Side-chain edits in a minibinder against a bacterial Rieske domain-containing protein

A tryptophan in a loop of the target, a bacterial Rieske domain-containing protein, marked the site addressed by this 78-residue helical minibinder. All structures and binding outcomes described here were predicted by computation, and none came from an assay.

Target sequence: MNSLKFSALQDRKPVKINVRGEDICVTRIGDEVFAIGDVCTHSDASLSEGDVTDFKIECWLHGAEFDLRTGEALTLPANIPAKTYQVNIVDDVVEVQVN

Starting binder sequence: GKSKEELIEIILEYYKAMGYEKLVDDLREYFQMMSREELVKAFLRILIKARRVQIKKGNKKRVKIVLKYYKLFKKAAQ

The two are predicted to dock like this:
């Protein structure tokens, strides 16, 4: 995957990237970009395949919602937060920090 | 139509068929907290989204499973 550009991201349309072996769900909302672990903590389903409303992403498998800003599991059946990653945008490049 | 409890068993068999057996106990509790009407609406929505996802991924086996359970569940919920 070439570098991820901020200008190429569509609002509330998550994408999956792999950084240092970790699958990461990256979502643009307005001028912000959020990054959480892409594997739903309860189900192994890919969160980037789910729907985004407001600052929430819904797992397609069982409807559990996670907060994109904090990784918090907002609704059952999920109760384990998703890992969050620091994101920096430098000259239109979205950099996601792993470790 | 079938009782809420019977509908939940169909839902759990769907998750087993999709390879998510380890979620079954948690999902039973989750769907038990809903009314029958809420459960029917929620699960049909889940199946519609699951079909979309599995078609996009090209997973024909899972698409067939989703379609099987959509037909079975919709009939049972009537």
């Amino acid at each position: 995957m070439n570098s991820l550009k901020f200008s190429a991201l569509q609002d509330r349309k998550p994408v999956k990237i792999n950084v240092r072996g970790e699958d990461i769900c990256v979502t643009r909302i307005g001028d912000e970009v959020f990054a959480i672990g892409d594997v739903c903590t309860h189900s192994d389903a890919s969160l980037s395949e789910g729907d985004v409303t407001d600052f929430k992403i819904e797992c397609w498998l069982h409807g559990a919602e996670f907060d994109l800003r904090t990784g918090e599991a907002l609704t059952l059946p999920a109760n384990i937060p998703a890992k969050t990653y620091q994101v920096n945008i430098v000259d239109d490049v979205v950099e996601v920090q792993v470790n | 139509g079938k009782s809420k409890e019977e509908l939940i068993e169909i839902i759990l068999e769907y998750y087993k068929a999709m390879g998510y057996e380890k979620l079954v106990d948690d999902l039973r509790e989750y769907f038990q907290m809903m009314s029958r009407e809420e459960l029917v609406k929620a699960f049909l929505r889940i199946l519609i989204k699951a079909r979309r996802v599995q078609i996009k991924k090209g997973n024909k086996k899972r698409v067939k499973i989703v379609l099987k359970y959509y037909k079975l569940f919709k009939k049972a919920a009537q």

In the starting model, binder helix 3 placed A50 and V53 against that tryptophan, target W60, and I46 against target H62. The same helix formed salt bridges with the target's acidic residues: R45 with E58, K49 with D51 and E58, R52 with D51, and K57 with E49. Binder Y15 in helix 1 lay against target L61 and hydrogen bonded to its backbone. In helix 2, L23 and D26 met target H42, while L27 and Y30 covered the target loop bearing L76 and P77.

A script chose the edits. Each trial was built on the best design so far, called the incumbent, and was compared with it.

Trial 1, V53Y, was far inferior by the score. The valine in helix 3 had rested against target E49 and W60, whereas the tyrosine variant could not be placed reliably on the target. A large aromatic ring probably did not fit the space that a compact, branched side chain had filled. The starting design remained the incumbent.

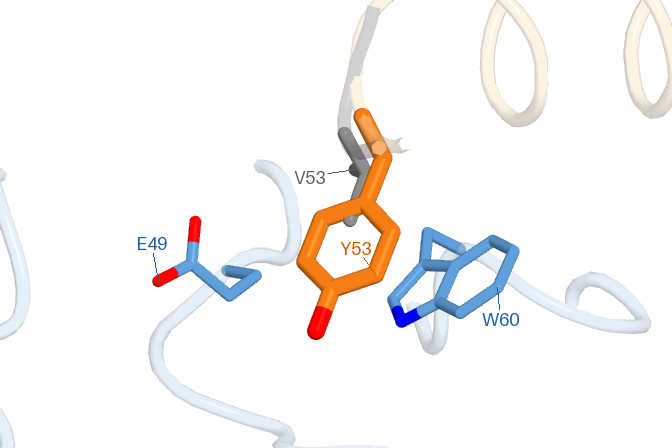
Binder edit V53Y with target E49 and W60, showing the old side chain in gray, the new one in orange and target residues in blue. Only one of the repeated predictions is pictured each time, with dashes for its possible hydrogen bonds; only those that persist from model to model count as bonds in the text.

Trial 2 made Y20F, which was predicted to improve binding. In the loop after binder helix 1, tyrosine had touched target S43 and L61. Phenylalanine kept L61 and exchanged S43 for W60, and binder K49 gained packing against target E58. Removing the hydroxyl plausibly let the ring settle on a more hydrophobic patch without burying a polar group. Y20F was carried forward.

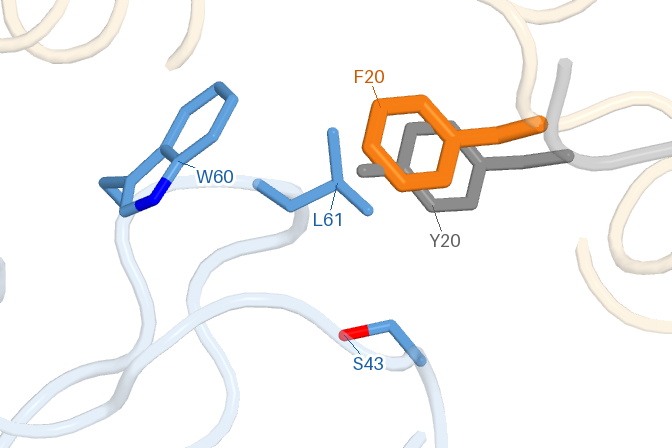
Binder edit Y20F with target S43, W60 and L61.

In trial 3, G1R/K60E was inferior by the score and was discarded. Neither the binder's first residue nor its position 60 in helix 4 held a persistent contact with the target, before or after. The contacts therefore did not explain the decline, and the two edits could not be separated.

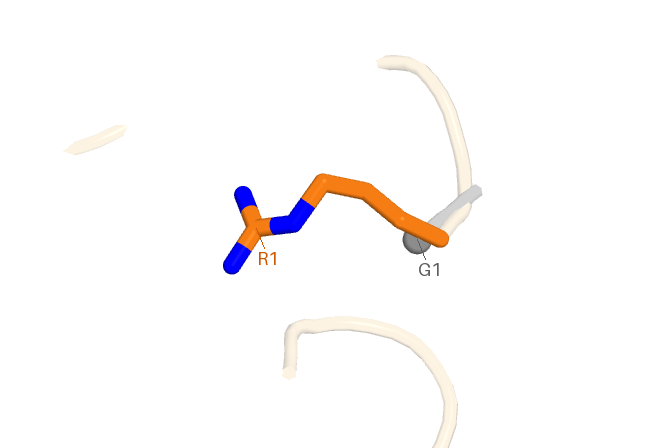
Binder edit G1R, with no target residue near enough to be drawn.

K57R, in trial 4, left predicted binding essentially unchanged. The lysine in helix 3 had both leaned on target E49 and formed a salt bridge with it, while arginine retained only the salt bridge. Either positive side chain appeared adequate in this setting, and the incumbent kept its lysine.

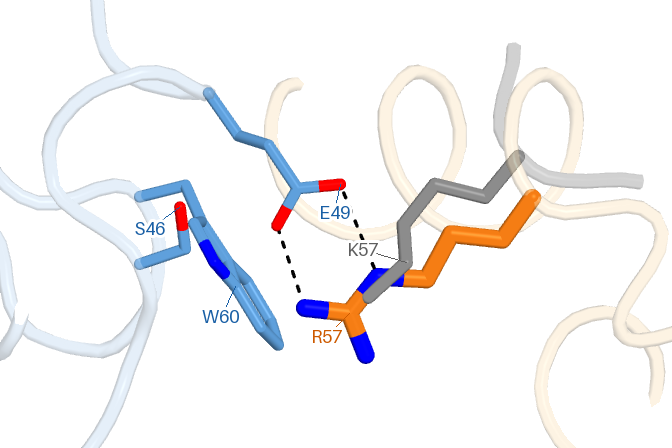
Binder edit K57R with target S46, E49 and W60.

Trial 5 introduced K22D and was superior by the score. Neither residue at this helix 2 position engaged the target consistently, and neighboring binder L23 lost a contact with target S43, so the contacts offered no clear reason. Aspartate often favors the beginning of a helix, and the charge reversal may also have helped, but both ideas remained conjecture. K22D joined Y20F in the incumbent.

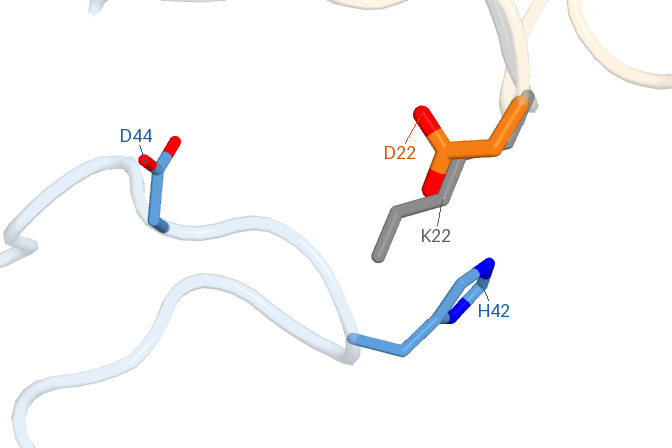
Binder edit K22D with target H42 and D44.

The pair R52N/V53W, in trial 6, was predicted to impair binding severely and was rejected. Binder R52 had formed a salt bridge with target D51, and V53 had fitted against target E49 and W60. The variant yielded no dependable bound arrangement. Crowding at position 53 would agree with trial 1, although the loss of the arginine's charge could also have contributed.

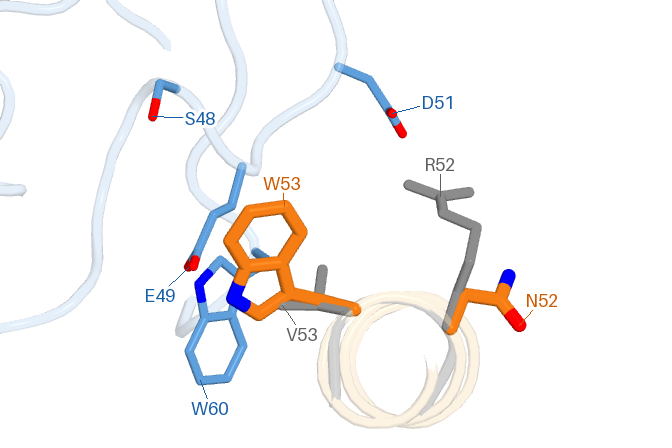
Binder edits R52N/V53W, with the variant laid onto the earlier design's pose, beside target S48, E49, D51 and W60.

Trial 7, K60E/K68E, was about level with the incumbent by the score and was not adopted. Both helix 4 positions lacked lasting contact with the target, whichever charge they carried. The tolerance of K60E here hinted that G1R had been the liability in trial 3, but neither was tested alone.

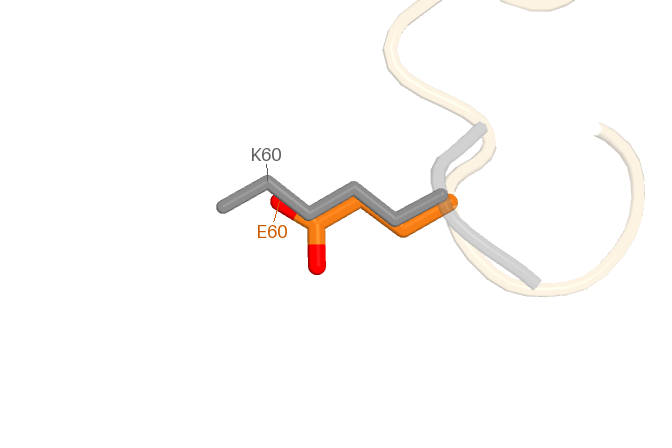
Binder edit K60E, with no target residue within drawing range.

In trial 8, R45Y/I46T proved far inferior by the score. In the incumbent, which was retained, R45 paired with target E58 and I46 lay against target H62. The model of the variant was too uncertain to assign contacts. Helix 3 had lost a positive charge and some hydrophobic surface at once, and either loss might have been responsible.

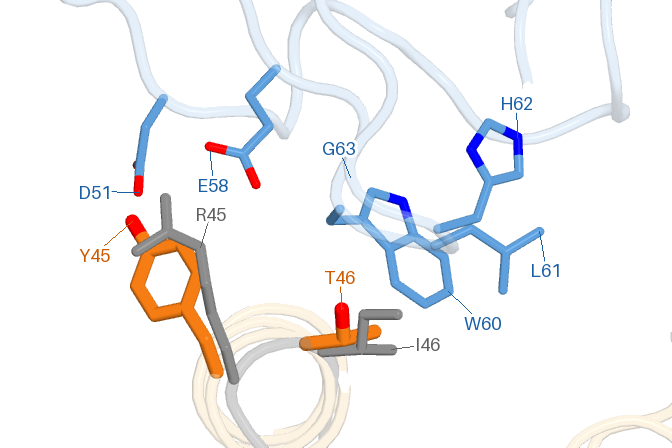
Binder edits R45Y/I46T with target D51, E58, W60, L61, H62 and G63.

Trial 9 tested R45H alone, and the edit was predicted to impair binding. The salt bridge to target E58 became a hydrogen bond. New contacts from binder F20 to target H42 and from binder R62 to target D44 did not make up the difference. Histidine, being shorter and mostly uncharged, was probably a poorer partner for the carboxylate, and R45 stayed.

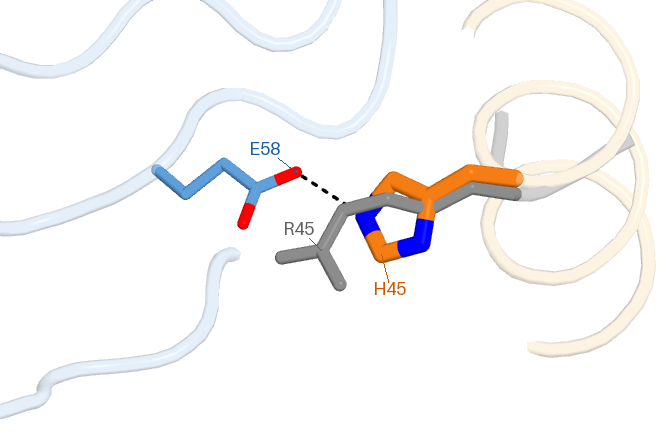
Binder edit R45H with target E58.

L67A made no appreciable difference to the score in trial 10. Neither leucine nor alanine at this helix 4 position took a regular part in the interface, consistent with the tolerance of a smaller side chain. The incumbent was unchanged.

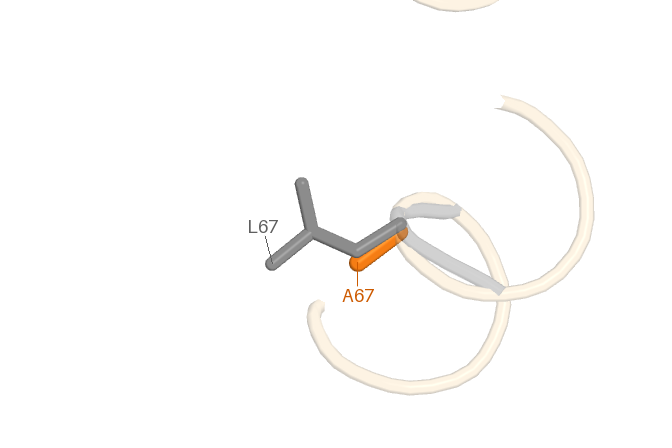
Binder edit L67A, with no target residue close enough to appear.

Trial 11 made L27S, for which a large impairment of binding was predicted. The leucine in helix 2 had sat against target P77, whereas serine hydrogen bonded to target H62. Binder Y15 and L23 also gained contact with target H62, and binder M18 with target W60. These additions apparently could not replace a nonpolar side chain covering the proline ring, and the leucine was kept.

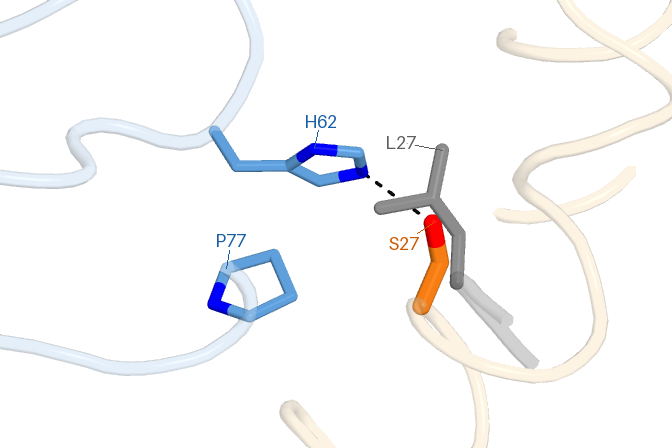
Binder edit L27S with target H62 and P77.

With Q54Y, trial 12 was far inferior by the score and was set aside. The glutamine in helix 3 had only grazed target W60, while tyrosine packed against it. Binder D26 gained a hydrogen bond to target H42, but binder K49 lost its packing on target E58. The added ring may have disturbed the seating of helix 3, although the contacts did not account for so large a decline.

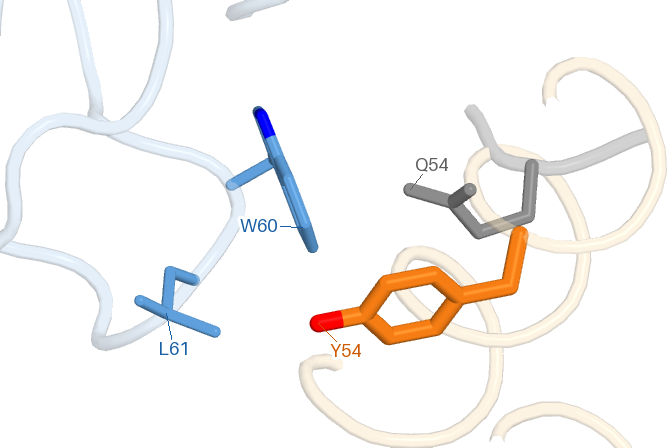
Binder edit Q54Y with target W60 and L61.

K49Y, the edit in trial 13, was predicted to impair binding. The lysine's salt bridges with target D51 and E58 gave way to hydrogen bonds with their backbone, and the tyrosine ring spread across target D51, E58, C59 and W60. Binder M18 and L27 also reached target W60 and H62, respectively. This acidic patch seemed to favor a complementary charge over broader neutral contact, and K49 was retained.

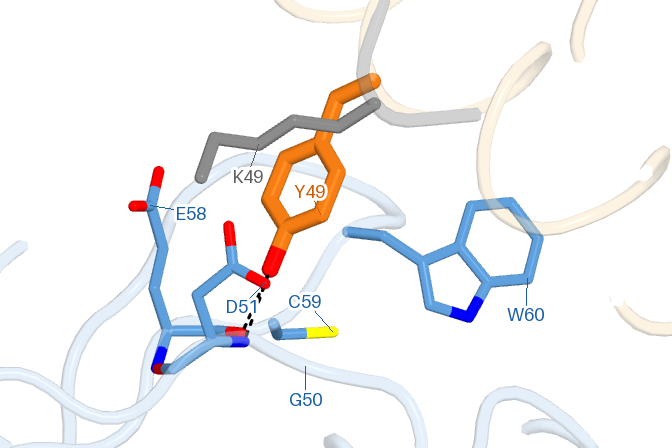
Binder edit K49Y with target G50, D51, E58, C59 and W60.

Trial 14 combined R45H/K49N and was far inferior by the score, leaving the incumbent in place. Binder H45 held no stable contact, and N49 merely brushed target E58, so the salt bridges from these positions to target D51 and E58 were gone. The decline exceeded that of R45H alone, suggesting that K49 had helped hold helix 3 against the acidic strands when the arginine was absent.

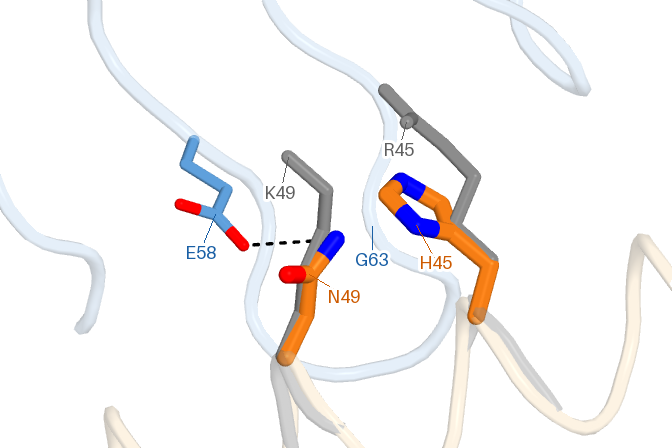
Binder edits R45H/K49N, with the old binder laid onto the new pose, beside target E58 and G63.

In trial 15, M34L/K57R was predicted to improve binding, and both edits entered the incumbent. Binder R57 kept the salt bridge with target E49 and also engaged target D44 through a salt bridge and a backbone hydrogen bond, as arginine's broad guanidinium group permits. Loop position 34 stayed out of the interface, but adjacent binder M33 gained contact with target L76, and binder F20 with target H42 and D44. K57R alone had been neutral in trial 4, before K22D was present, and M34L was never isolated, so neither edit could be credited individually.

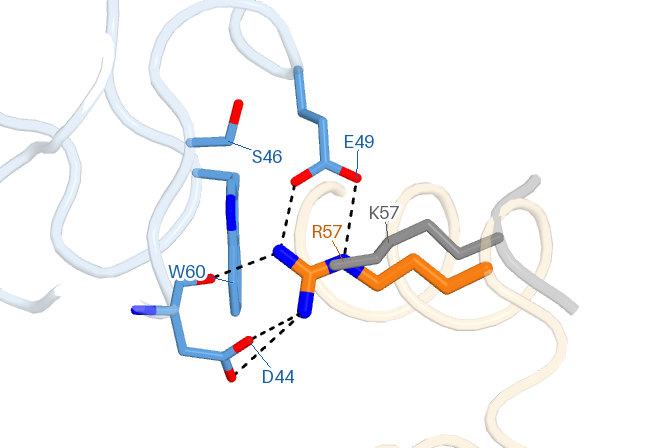
Binder edit K57R with target D44, S46, E49 and W60.

Trial 16, D22S, was inferior by the score and was dropped. By this stage the aspartate made marginal contact with target H42. Serine made none that persisted, and binder F20 also lost its contact with H42. Aspartate had now outperformed both lysine and serine, which suggested a benefit from negative charge here, perhaps through an indirect effect on the neighboring loop.

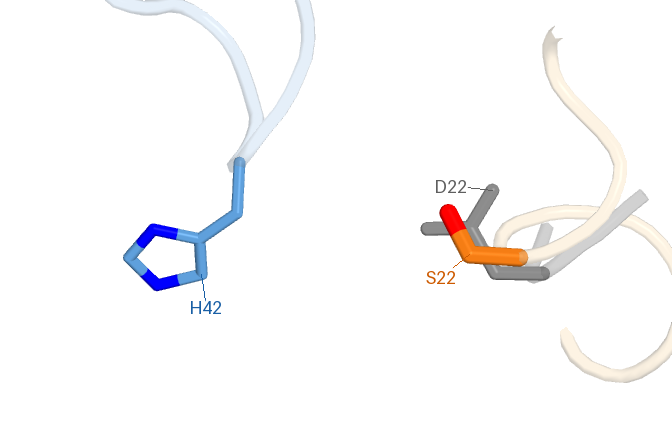
Binder edit D22S with target H42.

Trial 17 introduced R62H and was predicted to impair binding greatly. In the incumbent, this helix 4 arginine formed a salt bridge with target D44, whereas the histidine had no sustained target contact. Binder F20 also came away from target H42, D44 and W60. The long, charged side chain may thus have secured this whole edge of the interface, and it was kept.

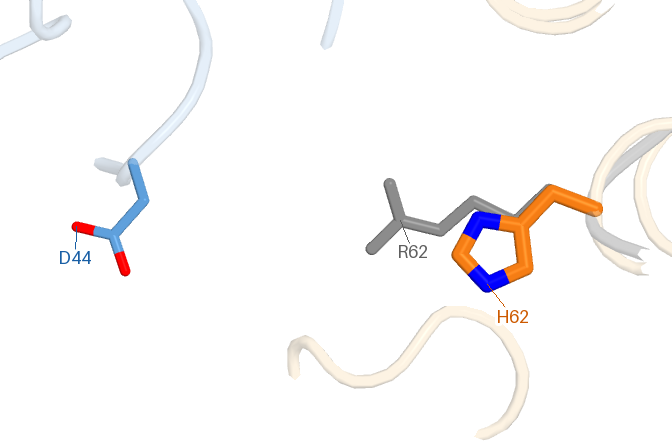
Binder edit R62H with target D44.

The best design overall was that of trial 15, which carried Y20F/K22D/M34L/K57R. It was far superior to the start by the score, and its interface was predicted with confidence.

Final binder sequence: GKSKEELIEIILEYYKAMGFEDLVDDLREYFQMLSREELVKAFLRILIKARRVQIKRGNKKRVKIVLKYYKLFKKAAQ

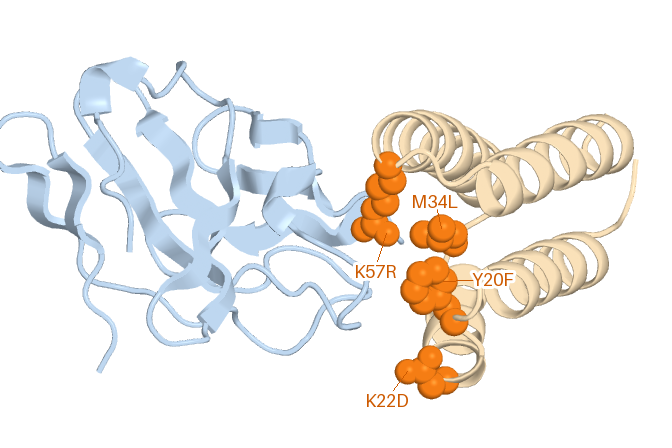
The whole final complex, with the target in pale blue, the binder in pale orange and side chains that differ from the start as orange spheres.

Taken together, the predictions favored a binder that covered target W60, L61, H62, L76 and P77 with well-fitted, largely nonpolar side chains. Phenylalanine was preferred to tyrosine at binder position 20, leucine to serine at 27, and compact valine to an aromatic ring at 53. Binder Y15, Y30, M33, I46 and A50 completed this surface in the final model, although none was edited on its own.

Around that surface, the predictions favored long, positively charged side chains facing the target's acids: binder R45 and K49 toward E58, K49 and R52 toward D51, R57 toward E49 and D44, and R62 toward D44. Single edits supported this most directly at positions 45, 49 and 62. Aspartate was preferred at binder position 22, and L34 and R57 were favored as a pair. The changes to avoid were bulky aromatics at binder positions 53 and 54, a small polar residue at 27, and neutral replacements for the salt-bridging residues, even where such edits added contacts to the model.